# Substitutions in a minibinder against an Allomuricauda lipocalin-like protein

The target is a lipocalin-like domain-containing protein from Allomuricauda.

Target sequence: MKMIQKCLPLIFAVFLTACGSDDSGTPETNLNLAVIGEWELVEVNISSSQDIDQDGSSSTNLLDEVDCITGTLTLNSDLTWSLTQSGISITAITNDQFFAQCNSNITGSGTWVGSSTQVTFSGSSVLGTLQINSDDRLTNNVGEDLPGIRGYVYRRQ

Starting binder sequence: SFEELKALVKELETENIKGEIYSEDGKNYFYLVFNFEKDGEPEEATTYFDKPSVTKEDIEEAFRRVQ

Every structure and binding effect described here is a computational prediction rather than a measurement.

## 1. Glu43Asp/Phe49Asp

Introduced into the starting binder, Glu43Asp/Phe49Asp impairs predicted binding. Both positions lie in the binder's third strand, where one acid is shortened and another replaces an aromatic ring. Neither design docks reliably, so contacts cannot explain the loss. The starting binder remains the template, the best design so far, which changes only when a mutant improves on it.

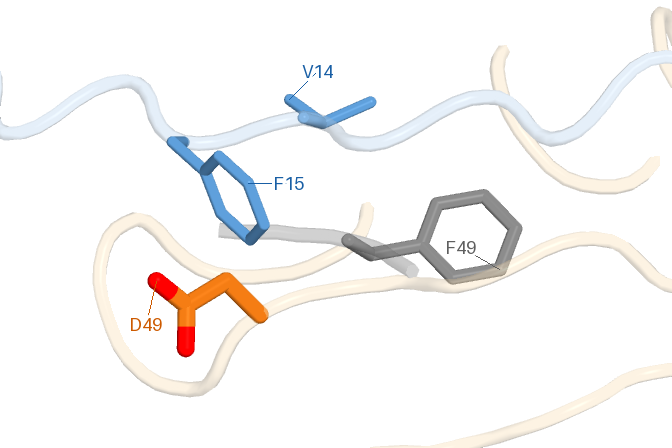
Phe49Asp near target Val14 and Phe15, with the old binder laid onto the new pose (old side chain gray, new one orange, target residues blue). In every panel, a dashed line is a polar contact in that particular model; the description keeps to bonds found in a majority of the models.

## 2. Thr46Val/Arg65His

Thr46Val/Arg65His is a probable wash. A defined pose does emerge: the backbone of binder Val46, in the third strand, hydrogen-bonds to that of target Ala92, and His65, in the binder's second helix, rests against target Phe99. These contacts bring no clear advantage, and the template is kept.

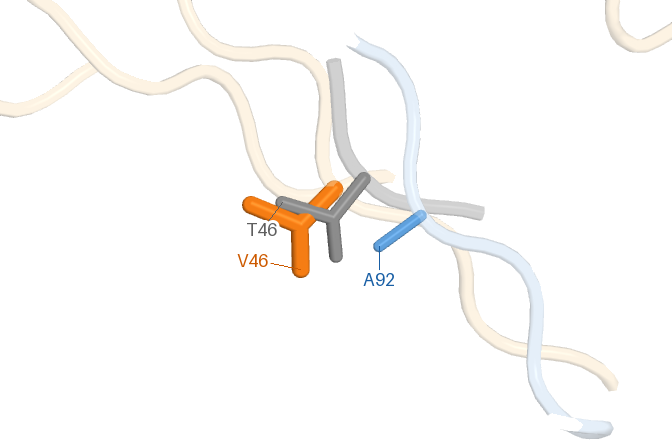
Thr46Val beside target Ala92.

## 3. Gly26Asn/Tyr48Phe/Arg65Met

With Gly26Asn/Tyr48Phe/Arg65Met in place, predicted binding stays level. The mutant gives a loop glycine a side chain, removes a hydroxyl from the third strand and takes a charge off the second helix. Its placement on the target is as uncertain as the template's.

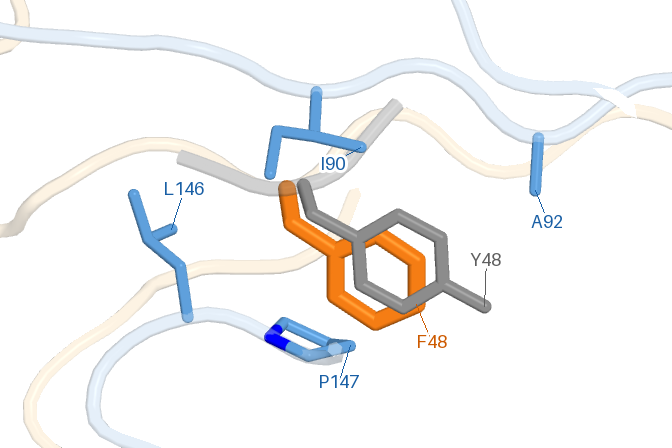
Tyr48Phe with target Ile90, Ala92, Leu146 and Pro147.

## 4. Phe49Gln/Ser53Thr/Asp58Glu

Phe49Gln/Ser53Thr/Asp58Glu destabilizes the modelled complex. The changes at binder loop position 53 and helix position 58 are conservative, whereas position 49 again trades its ring for a polar group. That may be the costly step, but there is no dependable pose to support the inference.

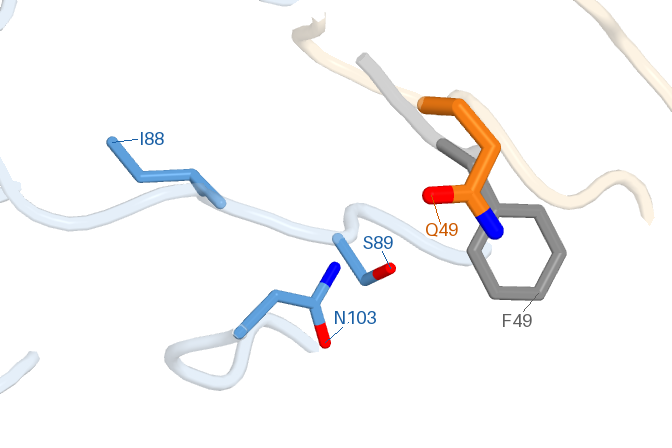
Phe49Gln with target Ile88, Ser89 and Asn103.

## 5. Asp50Arg/Asp58Gln

Against the template, Asp50Arg/Asp58Gln computes as flat for binding. Reversing a charge in the third strand and neutralizing another in the second helix makes the binder less acidic, yet it still finds no settled position on the target.

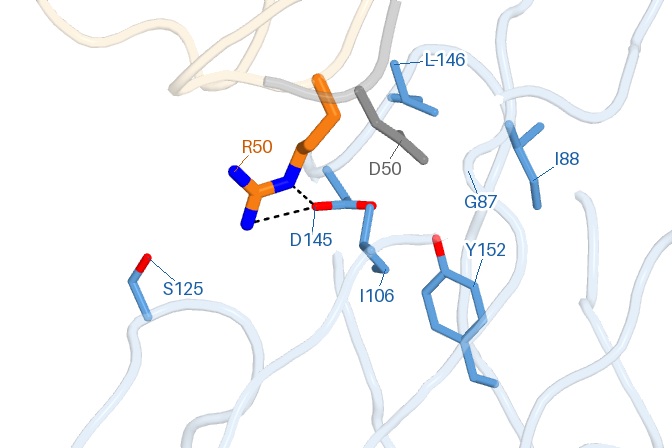
Asp50Arg with target Ile88, Ile106, Asp145, Leu146 and Tyr152.

## 6. Asn28Gln/Ala45Leu/Ser53Gly

Under Asn28Gln/Ala45Leu/Ser53Gly, expected binding stays put. Unlike the template, this mutant docks in a defined way, with third-strand Leu45 lying against target Thr91 and Ile93. In the binder's loops, Gln28 meets target Asp145 and Gly53 grazes target Ser104 and Ile106. The contacts do not explain why no gain follows, and the substitutions are dropped.

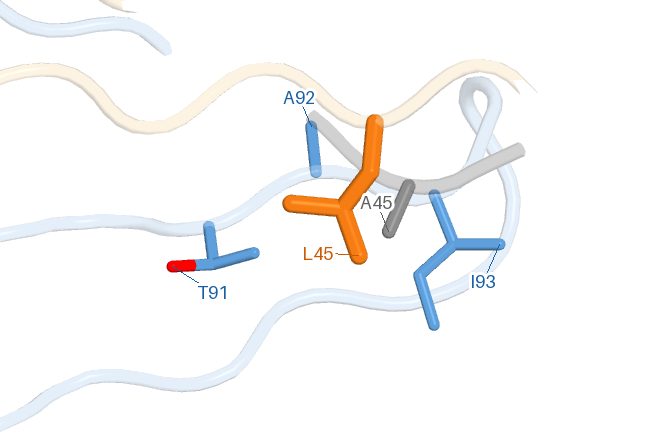
Ala45Leu with target Thr91, Ala92 and Ile93.

## 7. Ala45Lys/Tyr48Val/Asp58Leu

Swapped into the template, Ala45Lys/Tyr48Val/Asp58Leu weakens predicted binding. The third strand gains a charge and loses a large ring, while the second helix exchanges an acid for a hydrophobic side chain. Without a credible pose, the loss cannot be traced to any of these.

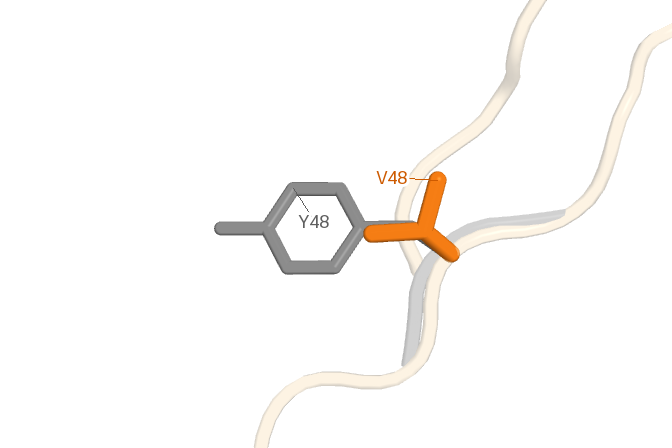
Tyr48Val, with the old binder laid onto the new pose and no target residue close enough to draw.

## 8. Thr47Asn/Tyr48His/Arg65Ser

Thr47Asn/Tyr48His/Arg65Ser is a probable impairment. The third strand loses a β-branched residue, a type that generally favors strands, and binder positions 48 and 65 both shrink. Docking remains unresolved, so the cause is unclear.

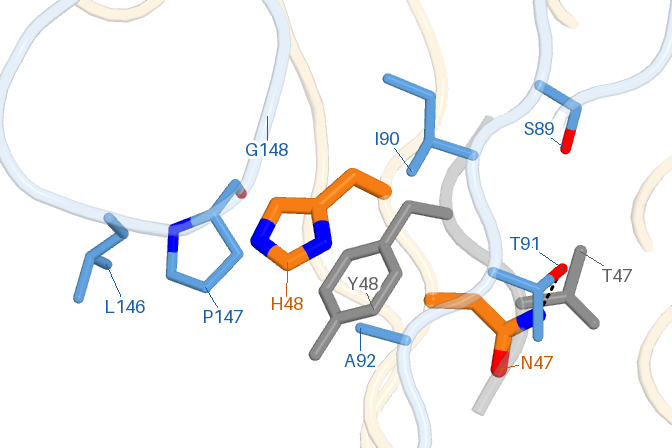
Tyr48His and Thr47Asn near target Ser89 to Ala92, Leu146 and Pro147.

## 9. Phe34Leu/Tyr48Trp

With Phe34Leu/Tyr48Trp in place, predicted binding rises. The previously unplaced binder now lays its third strand along a target strand. Binder Trp48 forms a backbone hydrogen bond with target Ile90 and packs against target Ile90, Ala92 and Pro147, a nonpolar patch well suited to a broad indole ring.

Leu34, in the binder's second strand, makes no lasting contact. Tryptophan is therefore the likelier contributor, although the two are not tested separately. This mutant becomes the template.

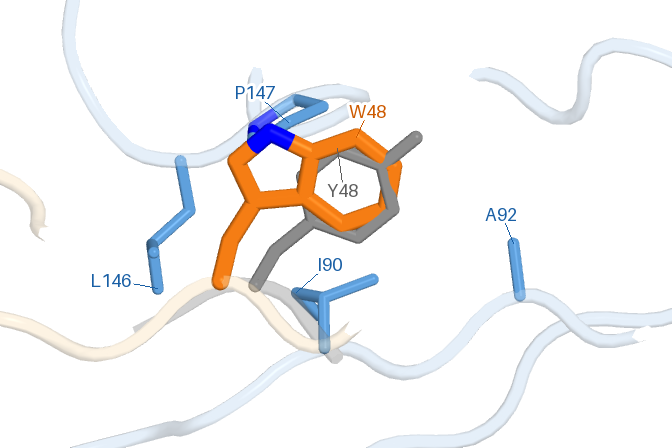
Tyr48Trp with target Ile90, Ala92, Leu146 and Pro147.

## 10. Glu44Tyr/Ala45Phe

Glu44Tyr/Ala45Phe strongly destabilizes the modelled complex. In the template, binder Glu44 pairs through its backbone with target Thr94, and binder Ala45 lightly touches target Thr91, Ala92 and Ile93. With both replaced, the defined pose disappears. Adjacent aromatic rings may be too bulky for this end of the strand pairing.

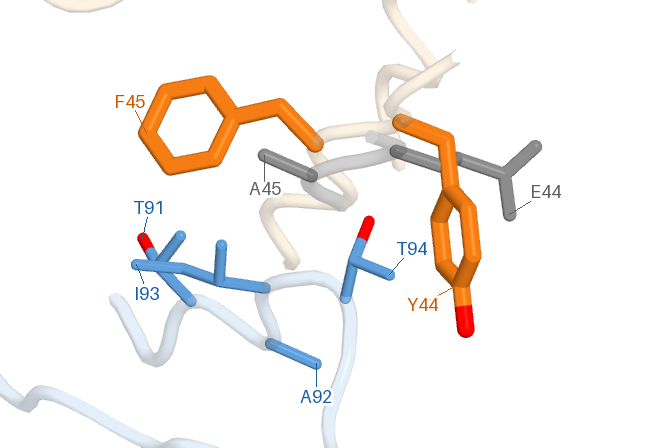
Glu44Tyr and Ala45Phe alongside target Thr91 to Thr94.

## 11. Lys27Leu/Phe49Leu/Arg65Lys

Compared with the template, Lys27Leu/Phe49Leu/Arg65Lys computes as negative for binding. Beforehand, binder loop residue Lys27 brushes target Glu144, binder Phe49 covers target Ser89, and binder Arg65 lies on target Phe99 while hydrogen-bonding to target Gln101. The mutant no longer docks reliably. Three contacting positions change at once, so none can be singled out.

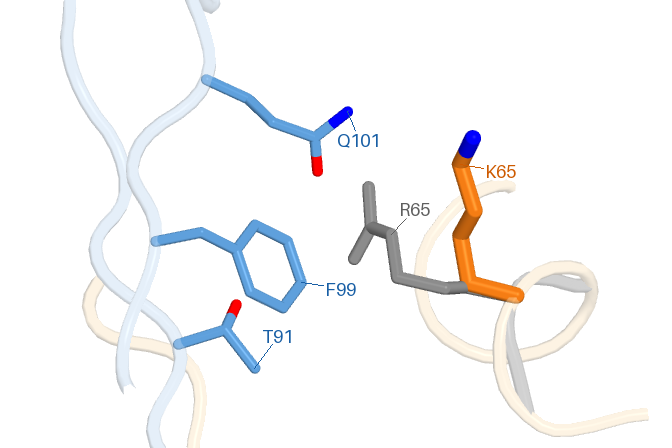
Arg65Lys with target Thr91, Phe99 and Gln101, the mutant laid onto the earlier design's pose.

## 12. Tyr22Gly/Tyr31Arg/Asp50Gln

Under Tyr22Gly/Tyr31Arg/Asp50Gln, expected binding goes up sharply. Binder Asp50 bonds to the backbone of target Ile88 and packs against target Ile106 and Leu146, but it sits close to the like charge of target Asp145. Gln50 removes that repulsion and hydrogen-bonds to target Asp145 and Tyr152. It gives up the backbone-to-backbone bond with Ile88, yet retains a side-chain bond to that backbone and adds Ile88 to its packing partners.

Nearby, binder Asn28 gains a backbone hydrogen bond with target Glu144, and binder Tyr29 shifts from target Asp145 to Pro147. Positions 22 and 31, in the binder's first and second strands, have no persistent target contact. The neutral amide is thus the most plausible source of the gain, though indirect effects remain possible. All three substitutions enter the template.

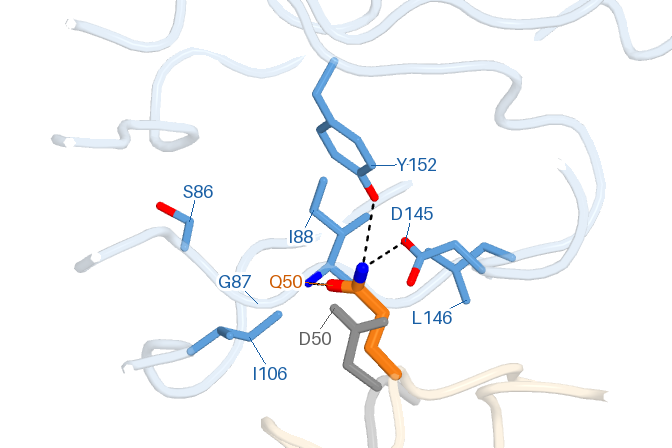
Asp50Gln with target Ile88, Ile106, Asp145, Leu146 and Tyr152.

## 13. Ile21Leu/Ser23Pro/Phe36Tyr

Swapped into the template, Ile21Leu/Ser23Pro/Phe36Tyr leaves predicted binding essentially unaltered. Binder positions 21 and 23 stay out of the interface. Second-strand Tyr36 just reaches target Ile93, which the phenylalanine does not, and binder Glu43 now packs there too. However, the backbone bond between binder Asn28 and target Glu144 is lost, perhaps offsetting these additions. The template is retained.

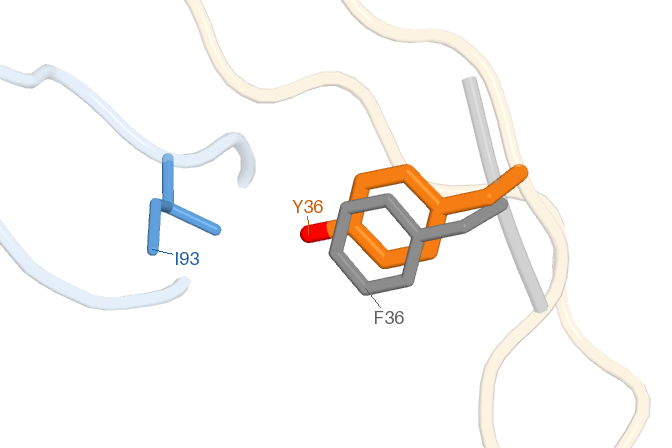
Phe36Tyr beside target Ile93.

## 14. Phe30Tyr/Trp48Tyr/Gln50Leu

Phe30Tyr/Trp48Tyr/Gln50Leu is a probable impairment, and a large one. Binder Tyr48 preserves the backbone bond to target Ile90 and the contact with target Pro147, but no longer packs against Ile90 or Ala92. Binder Leu50 rests on target Asp145 and Leu146, unable to supply glutamine's side-chain hydrogen bonds. The bond from binder Asn28 to target Glu144 also goes, while second-strand position 30 remains out of contact. The losses at positions 48 and 50 may well compound each other.

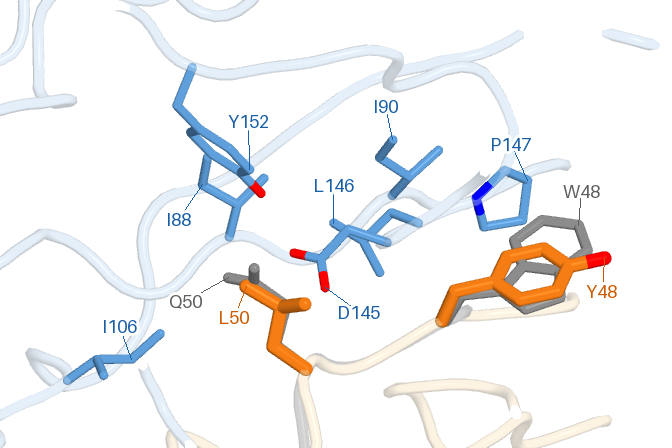
Gln50Leu and Trp48Tyr with target Ile88, Ile90, Asp145, Leu146, Pro147 and Tyr152.

## 15. Ser1Leu/Phe30Tyr/Phe36Tyr

With Ser1Leu/Phe30Tyr/Phe36Tyr in place, predicted binding rises. Neither the binder's N-terminal Leu1 nor its Tyr30 holds a contact with the target. As in mutant 13, binder Tyr36 skims target Ile93 and binder Glu43 packs against it, but here the Asn28 backbone bond survives. That difference may matter, although such modest contacts explain the gain only partly. The mutant becomes the template.

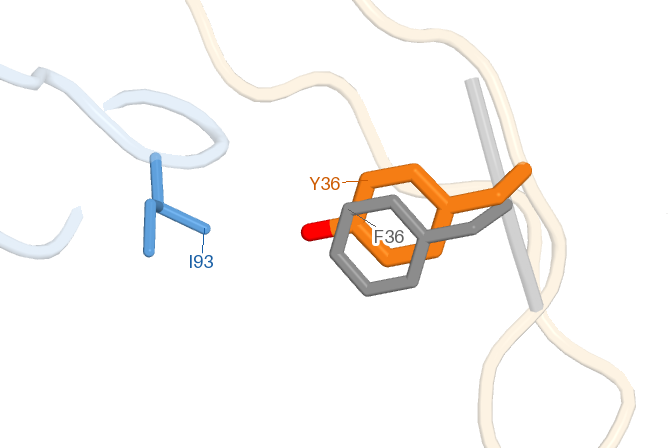
Phe36Tyr beside target Ile93.

## 16. Gly26Val/Thr47Ile/Pro52Leu

Gly26Val/Thr47Ile/Pro52Leu greatly destabilizes the modelled complex. Binder Ile47 still touches target Thr91 but lacks the hydroxyl with which threonine hydrogen-bonds to it. In the binder's loops, Leu52 keeps proline's contact with target Val126 but not with Ile106, and position 26 moves from grazing target Glu144 to packing on Pro147.

The changes spread: binder Tyr29 leaves target Leu146 and Pro147 for Gly148, binder Gln50 loses target Ile106, and binder Trp48 picks up target Phe98. Replacing glycine and proline may reshape the loops enough to disturb the fit.

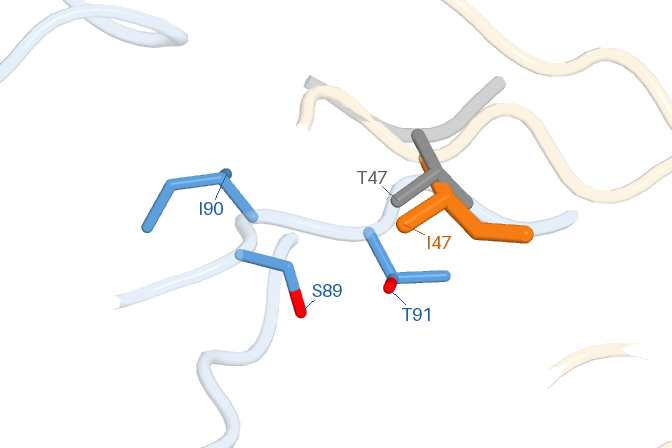
Thr47Ile with target Ser89, Ile90 and Thr91.

## 17. Glu43Gln/Trp48Tyr/Ser53Thr

Against the template, Glu43Gln/Trp48Tyr/Ser53Thr computes as strongly negative for binding. Binder Tyr48 again keeps its backbone bond but forfeits packing on target Ile90 and Ala92. Binder Gln43 only brushes target Ile93 and Thr94, where glutamate packs on Ile93. Binder Thr53 maintains serine's contact with target Ile106, but binder Gln50 and Pro52 lose theirs, and binder Asn28 gains one with target Asp145. A second large loss involving Trp48Tyr suggests that the smaller ring covers the patch inadequately.

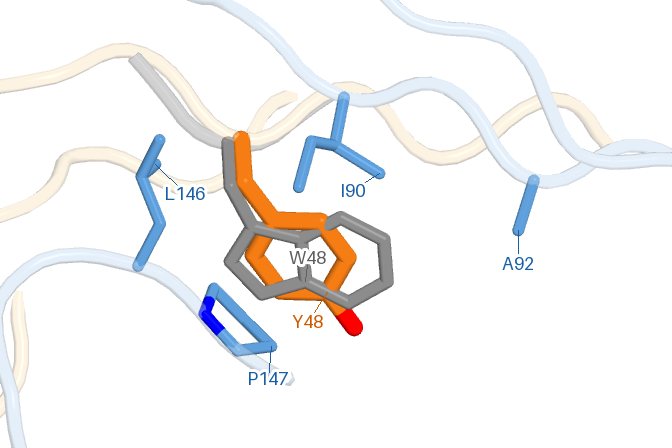
Trp48Tyr with target Ile90, Ala92, Leu146 and Pro147.

## 18. Lys27Arg/Asp58Glu/Arg65Lys

Under Lys27Arg/Asp58Glu/Arg65Lys, expected binding stays put. Binder Glu58 still packs against target Asn103, but hydrogen-bonds to target Ser104 instead of Asn103. Binder Lys65 keeps the bond to target Gln101 while losing arginine's bond to Thr91 and packing on Phe99. Binder Arg27 touches target Glu144 more lightly than lysine does. These positions appear to tolerate charge-preserving exchanges, unless gains and losses simply cancel. The template is unchanged.

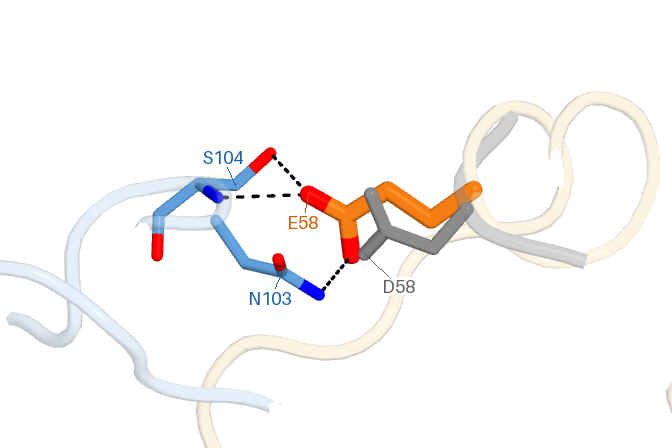
Asp58Glu with target Asn103 and Ser104.

## 19. Glu43Gln/Trp48Met/Phe49Tyr

Swapped into the template, Glu43Gln/Trp48Met/Phe49Tyr impairs predicted binding. Binder Tyr49 covers target Ser89 as phenylalanine does, and binder Gln43 again makes only glancing contact with target Ile93 and Thr94. Binder Met48 retains the backbone bond and the contact with target Pro147, but loses packing on target Ile90 and Ala92. Hydrophobicity alone thus seems insufficient here without the breadth of tryptophan.

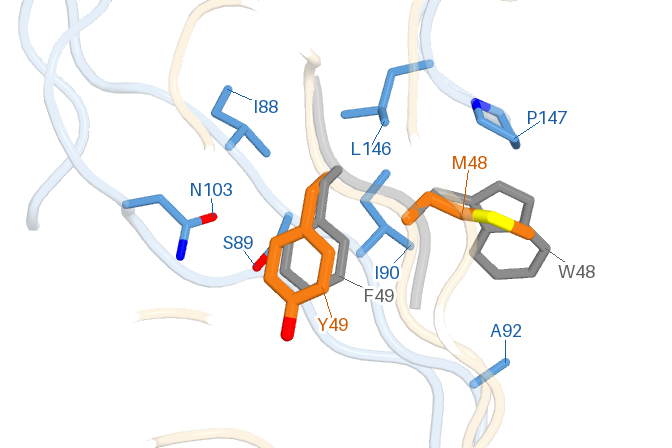
Trp48Met and Phe49Tyr with target Ser89, Ile90, Ala92 and Pro147.

## What the predictions favor

The best design is mutant 15, which carries Ser1Leu/Tyr22Gly/Phe30Tyr/Tyr31Arg/Phe34Leu/Phe36Tyr/Tyr48Trp/Asp50Gln. It has a well-defined modelled interface and is predicted to bind far better than the starting binder.

Final binder sequence: LFEELKALVKELETENIKGEIGSEDGKNYYRLVLNYEKDGEPEEATTWFQKPSVTKEDIEEAFRRVQ

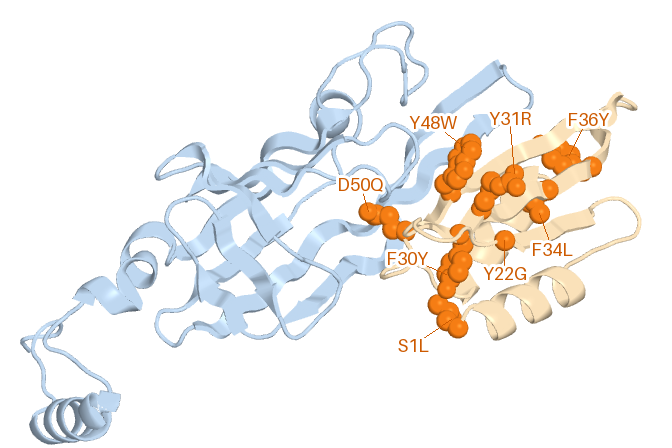
The whole final complex, with the target pale blue, the binder pale orange and side chains that differ from the start as orange spheres.

The predictions favor a binder strand that pairs with the target's, here through the backbones of binder residues 44, 46 and 48 and target Thr94, Ala92 and Ile90. Two side chains appear central, although neither is tested alone. Position 48 favors tryptophan, which spans target Ile90, Ala92 and Pro147. Position 50 favors glutamine, a neutral amide that bonds to target Asp145, Tyr152 and the Ile88 backbone.

Around this core, the models retain a hydroxyl at binder position 47 for target Thr91, a ring at 49 over target Ser89, and Glu43 against target Ile93. Binder Lys27, Asn28 and Tyr29 engage the target loop from Glu144 to Pro147, while binder Pro52 and Ser53 cover target Ile106. On the helix, an acid at 58 faces target Asn103 and a base at 65 reaches target Gln101.

The predictions disfavor smaller residues at binder position 48, an acid or leucine at 50, and paired aromatics at 44 and 45. They also caution against replacing Gly26, Thr47 and Pro52 together with larger hydrophobic residues.